The target was a lasso peptide biosynthesis PqqD family chaperone from Clostridium.

Target sequence: MVSKLISLDSIVSQKEDVDVTELNKEKIMMDLDKGKYFMLNETGSAIWDTINEPKSVSEIIESIIKEYDIDRETCESTVLEYLEKLRHEEIVFIN

Starting minibinder sequence: QLEFEVFITPRELEEFGISRRELRARIREMAARFERAGGSAEAYAFMLREFARYLRRRYRRRRRRRQ

Backbone model:
């Protein structure tokens, strides 16, 4: 049951057919395959938008740092934590 | 914080006789109305919960009427 940890070299892709509704810089993500939805705050929404095509975790982090005033260490931990939660729910895939 | 909420499961869709395509169309219509009105994500999530509750109540009522 132990999954491999996501690393900076991991390649991340979005699940197809997720219904996304953007409202005031946040998103409601609906996965009808599982009958679930969840909300992404502004940070999660930005992370999701960077994966519009498959990208490494390091590429995602660089995109966020470019746009936001956040130190690299905080950005890394935040991105990794978000991606782990999204992978657990099978909304992103590690390829 | 990232927390998932249950909407309508595939099993429930089958029991209700509602296709996935039909449900998606209704969800998209609701989303478009909230987007046009400038609604918040919290308000839309509340509406999703109320819609799910409505569908389940209809299904439960139909089952009782069959008895």
């Amino acid at each position: 049951m132990v999954s491999k940890l996501i690393s900076l070299d991991s390649i991340v892709s979005q699940k197809e057919d997720v219904d996304v509704t953007e409202l005031n810089k946040e998103k409601i993500m609906m996965d009808l395959d599982k009958g679930k939805y969840f909300m992404l705050n502004e940070t999660g929404s930005a992370i999701w938008d960077t994966i519009n095509e498959p990208k490494s975790v390091s590429e995602i982090i660089e995109s966020i740092i470019k746009e936001y005033d956040i130190d690299r260490e905080t950005c890394e931990s935040t991105v990794l934590e978000y991606l782990e939660k999204l992978r657990h729910e099978e909304i992103v895939f590690i390829n | 914080q990232l927390e998932f909420e249950v909407f309508i499961t595939p099993r429930e869709l089958e029991e209700f006789g509602i296709s996935r395509r039909e449900l998606r169309a209704r969800i998209r219509e609701m989303a478009a109305r909230f987007e046009r009105a400038g609604g918040s994500a919290e308000a839309y999530a509340f509406m999703l919960r109320e819609f799910a509750r409505y569908l389940r109540r209809r299904y439960r009522r139909r089952r009782r009427r069959r008895q």

Every complex here was modelled, and every binding outcome is a prediction rather than a measurement.

The first variant was I8F/A31F/A41G/A45N. The binder's Ala31 rested on target Thr21 and its Ala41 on Ile28 and Met39, while its Ile8 only grazed Gly35 and its Ala45 grazed Ile28 and Tyr37. Honestly, the mutant looked like a big step backward in the prediction. It had no reliable placement on the target, so no single mutation could be blamed. The starting design remained the parent sequence, the best so far, on which the next variant was built.

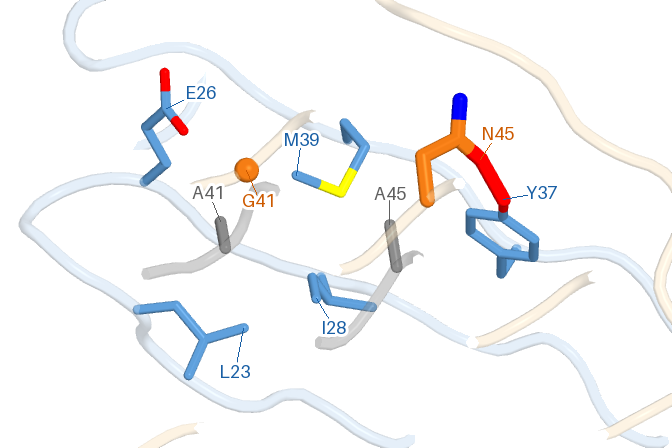
A41G and A45N near target Leu23, Glu26, Ile28, Tyr37 and Met39, with old side chains gray, new ones orange and target residues blue. Dashes in these pictures mark polar contacts in a single prediction; a bond that most other predictions lack is treated as absent in the text.

S40W changed a binder loop serine that brushed target Leu23. Carrying S40W, the binder was essentially unchanged in predicted binding. The tryptophan also only brushed Leu23, suggesting that its bulk found little to cover. Ser40 stayed.

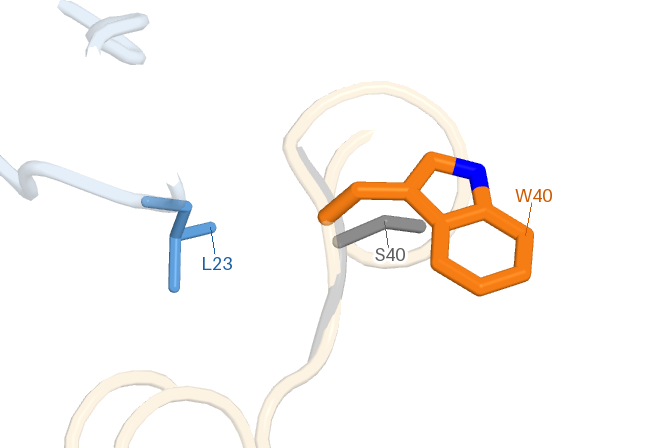
S40W beside target Leu23.

I8A shortened a binder loop residue that lay lightly against target Gly35. The mutation appeared detrimental to modelled binding and was dropped. Ala8 made a backbone hydrogen bond with Gly35, but binder Phe4 lost its contact with target Ile91. Perhaps the isoleucine had helped position the neighbouring strand.

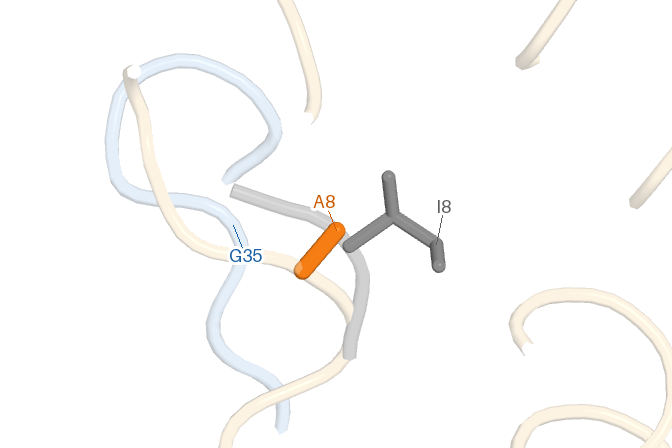
I8A beside target Gly35.

Next came Q1E/L2T/F4H/R28Q. On the binder's strand, Gln1 skimmed target Met39 and Lys85, Leu2 nestled among Phe38, Tyr82, Lys85 and Leu86, and Phe4 met Phe38, Glu89 and Ile91. In its second helix, Arg28 formed a salt bridge with target Asp19. The sequence containing these mutations was predicted to bind about as tightly as the parent sequence, and was not kept. Glu1 grazed Lys85, Thr2 leaned on Glu89, His4 touched Lys36 and Phe38 and hydrogen-bonded to Glu89, and Gln28 hydrogen-bonded to Asp19. New polar contacts may have offset the lost hydrophobic ones.

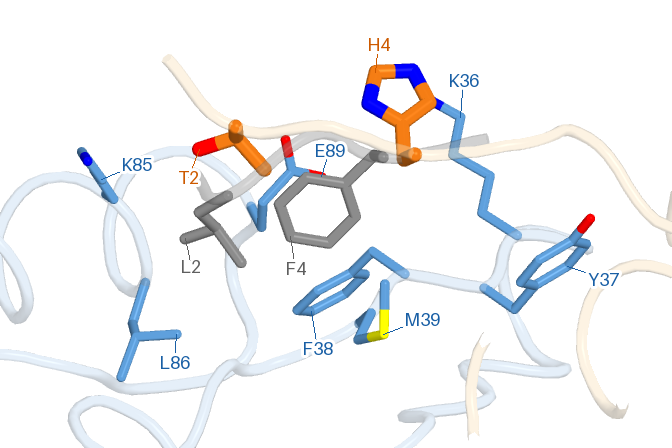
F4H and L2T with target residues including Lys36, Phe38, Lys85, Leu86 and Glu89.

F7L/R20H/I27N/F34H altered the binder's loop and second helix. Phe7 lay on target Met30 and Tyr37, Arg20 touched Leu32 and paired with Asp33, Ile27 met Met30, and Phe34 grazed target Leu23. Frankly, this mutant looked like a major setback in the model. No trustworthy complex emerged. Giving up hydrophobic cover of Met30 together with a charge pair was a plausible cause, though the effects could not be separated.

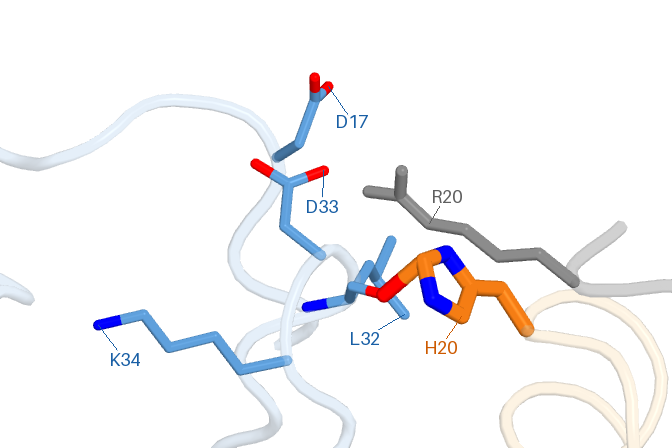
R20H near target Asp17, Leu32, Asp33 and Lys34.

A45F enlarged an alanine in the binder's third helix that scarcely reached target Ile28 and Tyr37. Carrying A45F, the binder was improved in predicted binding, and it became the parent sequence. The ring settled against Ile28, Tyr37 and Phe38. The backbones of binder Phe45 and Arg49 gained hydrogen bonds to Tyr37, while binder Glu5 lost one. The phenylalanine probably filled a hydrophobic space that alanine had left open.

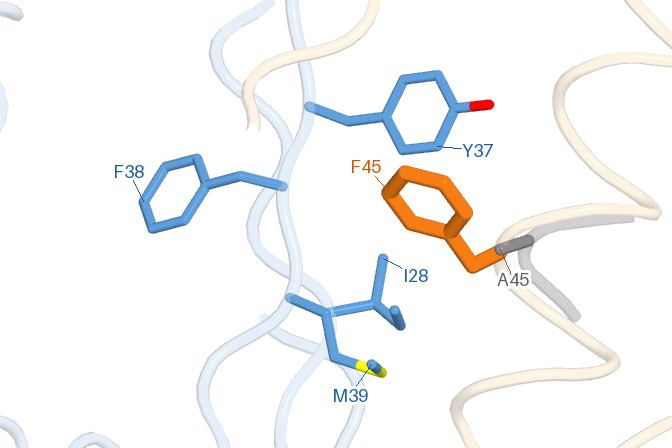
A45F with target Ile28, Tyr37, Phe38 and Met39.

Then came R24H/G39Y/L48P/R49Y. Binder Arg24 paired with target Asp19 and touched Leu32, Gly39 skimmed target Leu23 and Asn24, Leu48 covered Met30 and Tyr37, and the Arg49 backbone bonded to Tyr37. The combination appeared severely detrimental to computed binding. The model could not place this binder with confidence. Proline may have disrupted the third helix, and histidine would be a poor substitute in the salt bridge.

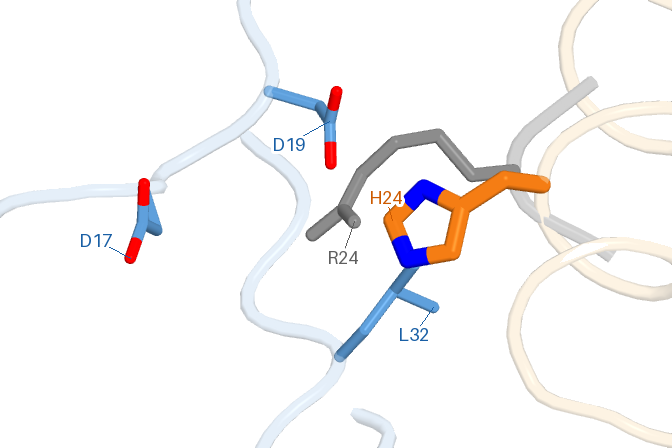
R24H near target Asp17, Asp19 and Leu32, with the variant laid onto the earlier design's pose.

F34E/Y44F changed two aromatic binder residues: Phe34, which sat against target Leu23, and Tyr44, which spanned Thr21, Leu23 and Ile28. The sequence containing them was predicted to bind far more loosely. Glu34 hardly reached Leu23, and Phe44 no longer met Thr21. Binder Ala31, Ala41 and Phe45 also lost contacts, although Glu35 gained a hydrogen bond to target Asn24. A charge beside hydrophobic Leu23 was a likely culprit, but neither mutation was tested alone.

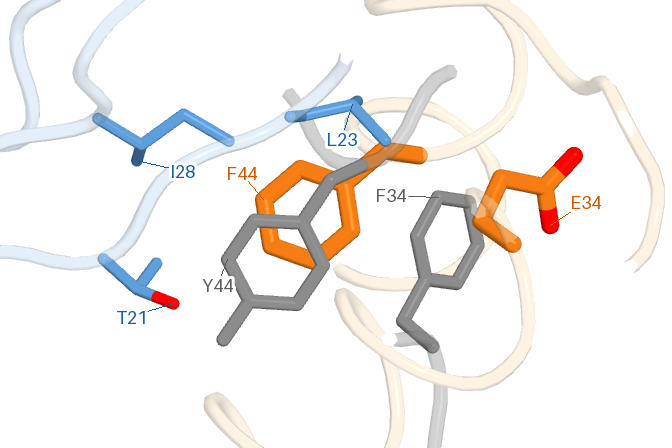
Y44F and F34E with target Thr21, Leu23 and Ile28.

F7M/R28K replaced the binder ring lying on target Met30 and Tyr37, along with an arginine paired with Asp19. Honestly, the prediction made this mutant look like a large step backward. Met7 kept Tyr37 and the backbone bond to target Gly35 but lost Met30, and Lys28 made no salt bridge. Those losses presumably outweighed new contacts between the binder's strand and target Met39, Leu40 and Tyr82.

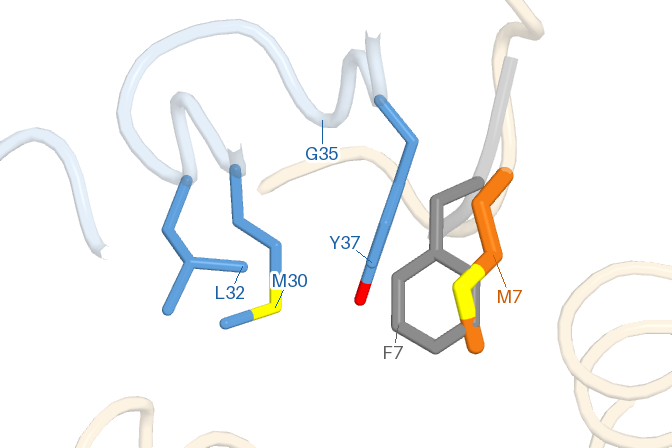
F7M with target Met30, Leu32, Gly35 and Tyr37.

F7N/T9L changed the same ring on Met30 and Tyr37, plus binder Thr9, which grazed target Lys34 and Gly35. Carrying this pair, the binder was greatly impaired in predicted binding relative to the parent sequence. It had no dependable bound arrangement. Every replacement of Phe7 had now fared badly, suggesting that the ring mattered, although each came with other mutations.

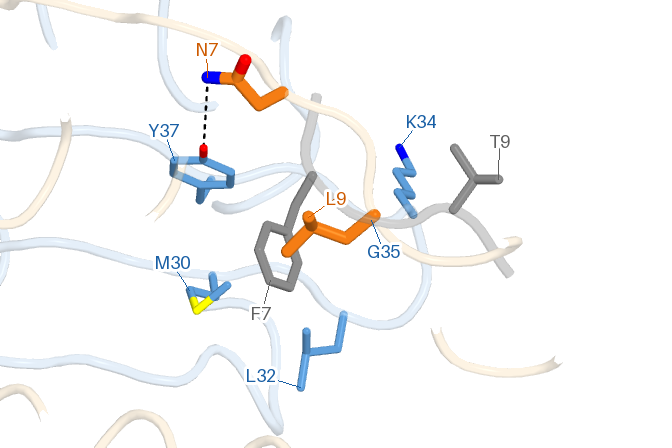
F7N and T9L near target Met30, Leu32, Lys34, Gly35 and Tyr37.

I27F enlarged a residue in the binder's second helix that rested on target Met30. The mutation appeared strongly detrimental to modelled binding. There was no credible complex from which to read the cause. Possibly the rigid ring could not be accommodated among the side chains surrounding it in this sequence.

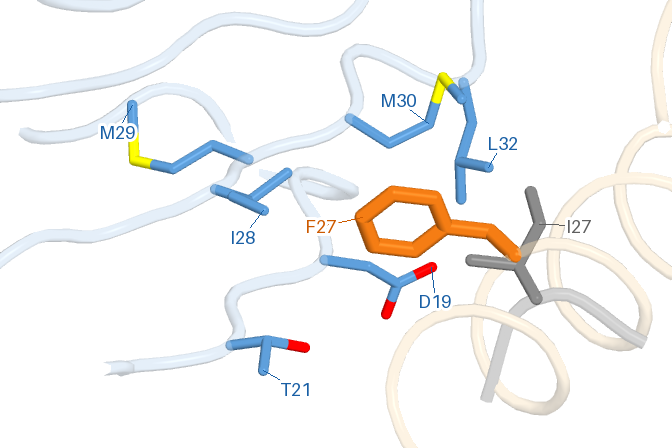
I27F near target Asp19, Thr21, Ile28, Met29, Met30 and Leu32.

Y44V shrank the binder tyrosine spanning target Thr21, Leu23 and Ile28. The sequence containing Y44V was computed to bind much more loosely. Valine reached only Ile28, and binder Glu5, Ala31 and Leu48 lost their packing against target Tyr37, Thr21 and Met30, respectively. Despite a new backbone hydrogen bond from binder Gly39 to target Asn24, this patch seemed to need a larger side chain.

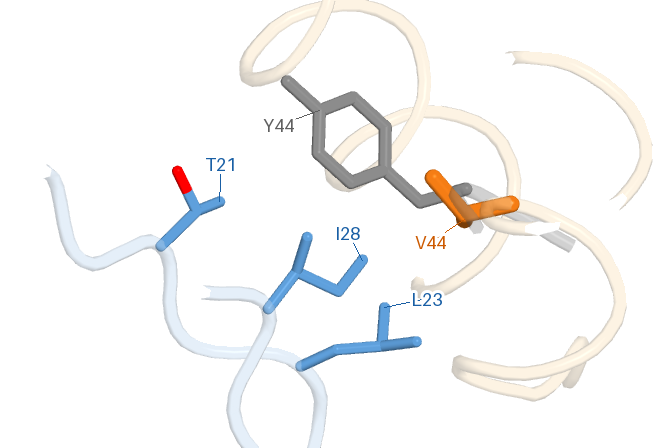
Y44V with target Thr21, Leu23 and Ile28.

F4A/V6P lay in the binder's strand, where Phe4 contacted target Phe38 and Glu89 and Val6 skimmed Gly35 and Tyr37. This mutant honestly looked like an improvement in the model, and it became the parent sequence. Ala4 and Pro6 touched the target only lightly, while binder Phe7 gained contact with target Leu32. The contacts explained little, although proline may have steadied the backbone leading into Phe7.

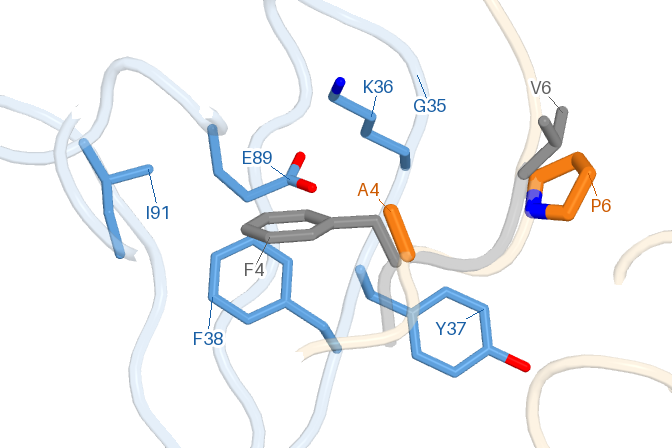
F4A and V6P with target Gly35, Lys36, Tyr37, Phe38, Glu89 and Ile91.

R20K exchanged the binder arginine that leaned on target Leu32 and paired with Asp33. Carrying R20K, the binder was about level with the parent sequence in predicted binding. Lysine preserved both interactions, and binder Ile27 picked up Leu32. Either long, positive side chain apparently served here, and Arg20 stayed.

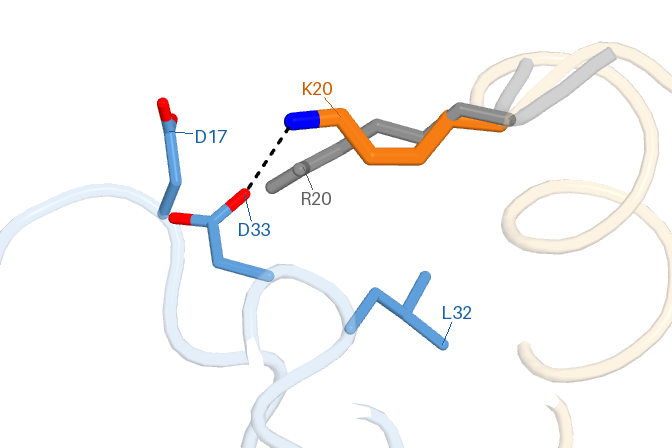
R20K with target Asp17, Leu32 and Asp33.

A31E put an acid where a binder alanine sat against target Thr21. It appeared highly detrimental to computed binding. Glu31 kept that contact and added a hydrogen bond, but binder Arg28 lost its salt bridge to target Asp19, and Arg20 came off Leu32. The longer, charged side chain may have disturbed the seating of the second helix.

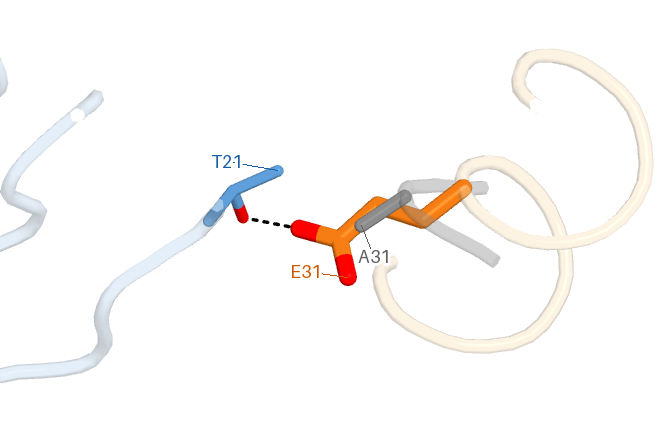
A31E beside target Thr21.

T9L/R20F/R24I/E35D followed. Binder Thr9 grazed target Lys34 and Gly35, Arg20 and Arg24 touched Leu32 while pairing with Asp33 and Asp19, respectively, and Glu35 lay against target Leu23. The sequence containing these mutations was expected to bind far more loosely. No convincing placement was found. Removing both positive partners of the target's aspartates was a reasonable, though unisolated, explanation.

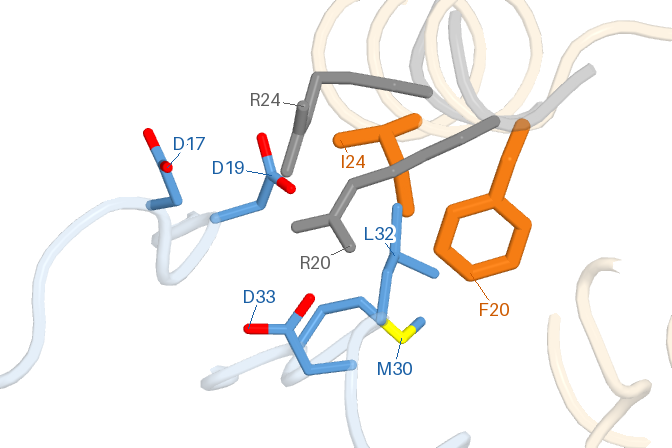
R24I and R20F near target Asp17, Asp19, Met30, Leu32 and Asp33, with the variant laid onto the earlier design's pose.

R49G removed the side chain of a binder residue whose backbone hydrogen-bonded to target Tyr37. Honestly, the mutant looked like a wash in the prediction, and the parent sequence stood. Gly49 kept the bond, while binder Ala4 and Phe7 gained contact with target Phe38 and Gly35, respectively. The arginine side chain seemed dispensable.

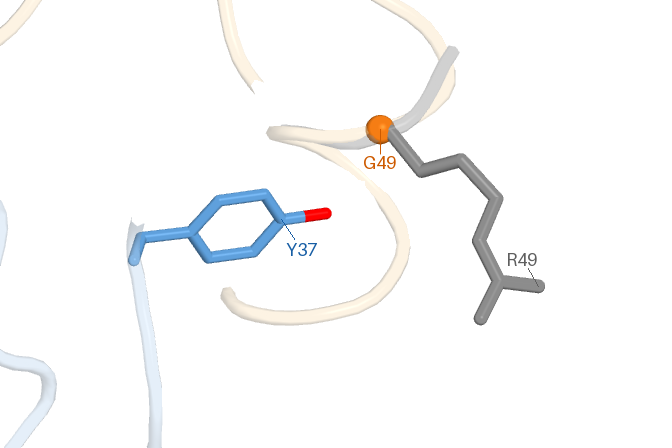
R49G beside target Tyr37.

L23M/I27F/Y44F/R49G spanned the second and third helices. The binder's own Leu23 just reached target Leu32, Ile27 rested on Met30, Tyr44 covered target Thr21, Leu23 and Ile28, and the Arg49 backbone bonded to Tyr37. Carrying these mutations, the binder was improved in predicted binding and became the parent sequence.

Met23 now lay against target Met30 and Leu32, and Phe27 spread across Asp19, Val20, Thr21, Ile28 and Met30. Phe44 and Gly49 preserved their predecessors' contacts. The binder's strand gained backbone hydrogen bonds to target Met39, Asn41 and Tyr82, while its Leu48 left Met30. Recall that I27F alone had done very badly in an earlier parent sequence. Flexible Met23, a helical turn away, may have made room for the ring, but the other mutations, including the inherited F4A/V6P, could also have contributed.

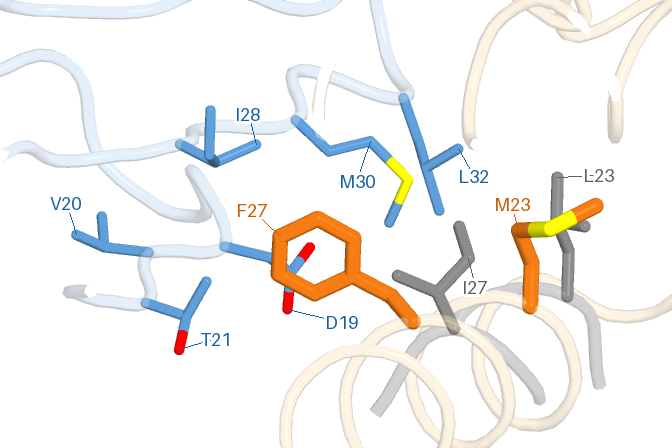
I27F and L23M with target Asp19, Val20, Thr21, Ile28, Met30 and Leu32.

L2H/A4T returned to the binder's strand, where Leu2 sat among target Phe38, Leu40, Tyr82, Lys85 and Leu86, and Ala4 met Phe38 and Glu89. The pair appeared detrimental to modelled binding. Thr4 added target Lys36, but His2 lost Phe38 and Leu86. The more polar histidine probably suited this hydrophobic pocket less well, though it was not tested alone.

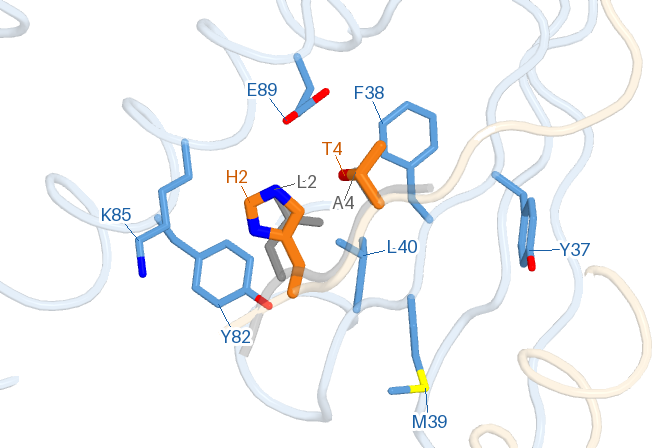
L2H and A4T with target residues including Phe38, Leu40, Tyr82, Lys85 and Glu89.

The best design overall carried F4A/V6P/L23M/I27F/Y44F/A45F/R49G. It was predicted to be far better than the start, with a confidently modelled interface.

Final sequence: QLEAEPFITPRELEEFGISRREMRARFREMAARFERAGGSAEAFFFMLGEFARYLRRRYRRRRRRRQ

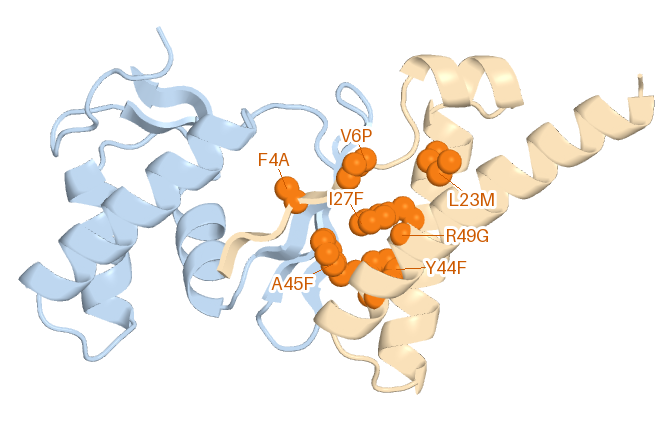
The whole final complex, with the target pale blue, the binder pale orange and side chains that differ from the start as orange spheres.

So what did this target want? The predictions favored a binder strand and loop whose backbone, at positions 1, 3, 5 and 7, paired with target Asn41, Met39, Tyr37 and Gly35. Along that stretch, the best design had leucine at 2 in the pocket by target Phe38 and Leu86, alanine at 4 together with proline at 6, and phenylalanine at 7 over Met30 and Tyr37.

From the binder's helices, the predictions favored broad hydrophobic cover: an aromatic ring at 44 over target Thr21, Leu23 and Ile28, and phenylalanine at 45 against Ile28, Tyr37 and Phe38. Phenylalanine at 27 covered Met30 well, but only in the combination that included methionine at 23. They also favored a small residue at 31 and positive side chains at 20 and 24, facing target Asp33 and Asp19.

The changes to avoid, on the evidence of single mutations, were valine at binder position 44, glutamate at 31, alanine at 8, and phenylalanine at 27 without supporting changes. With less certainty, because they came in groups, the predictions also argued against replacing Phe7, putting a charge at 34, placing proline in the third helix, and leaving the target's aspartates without their positive partners.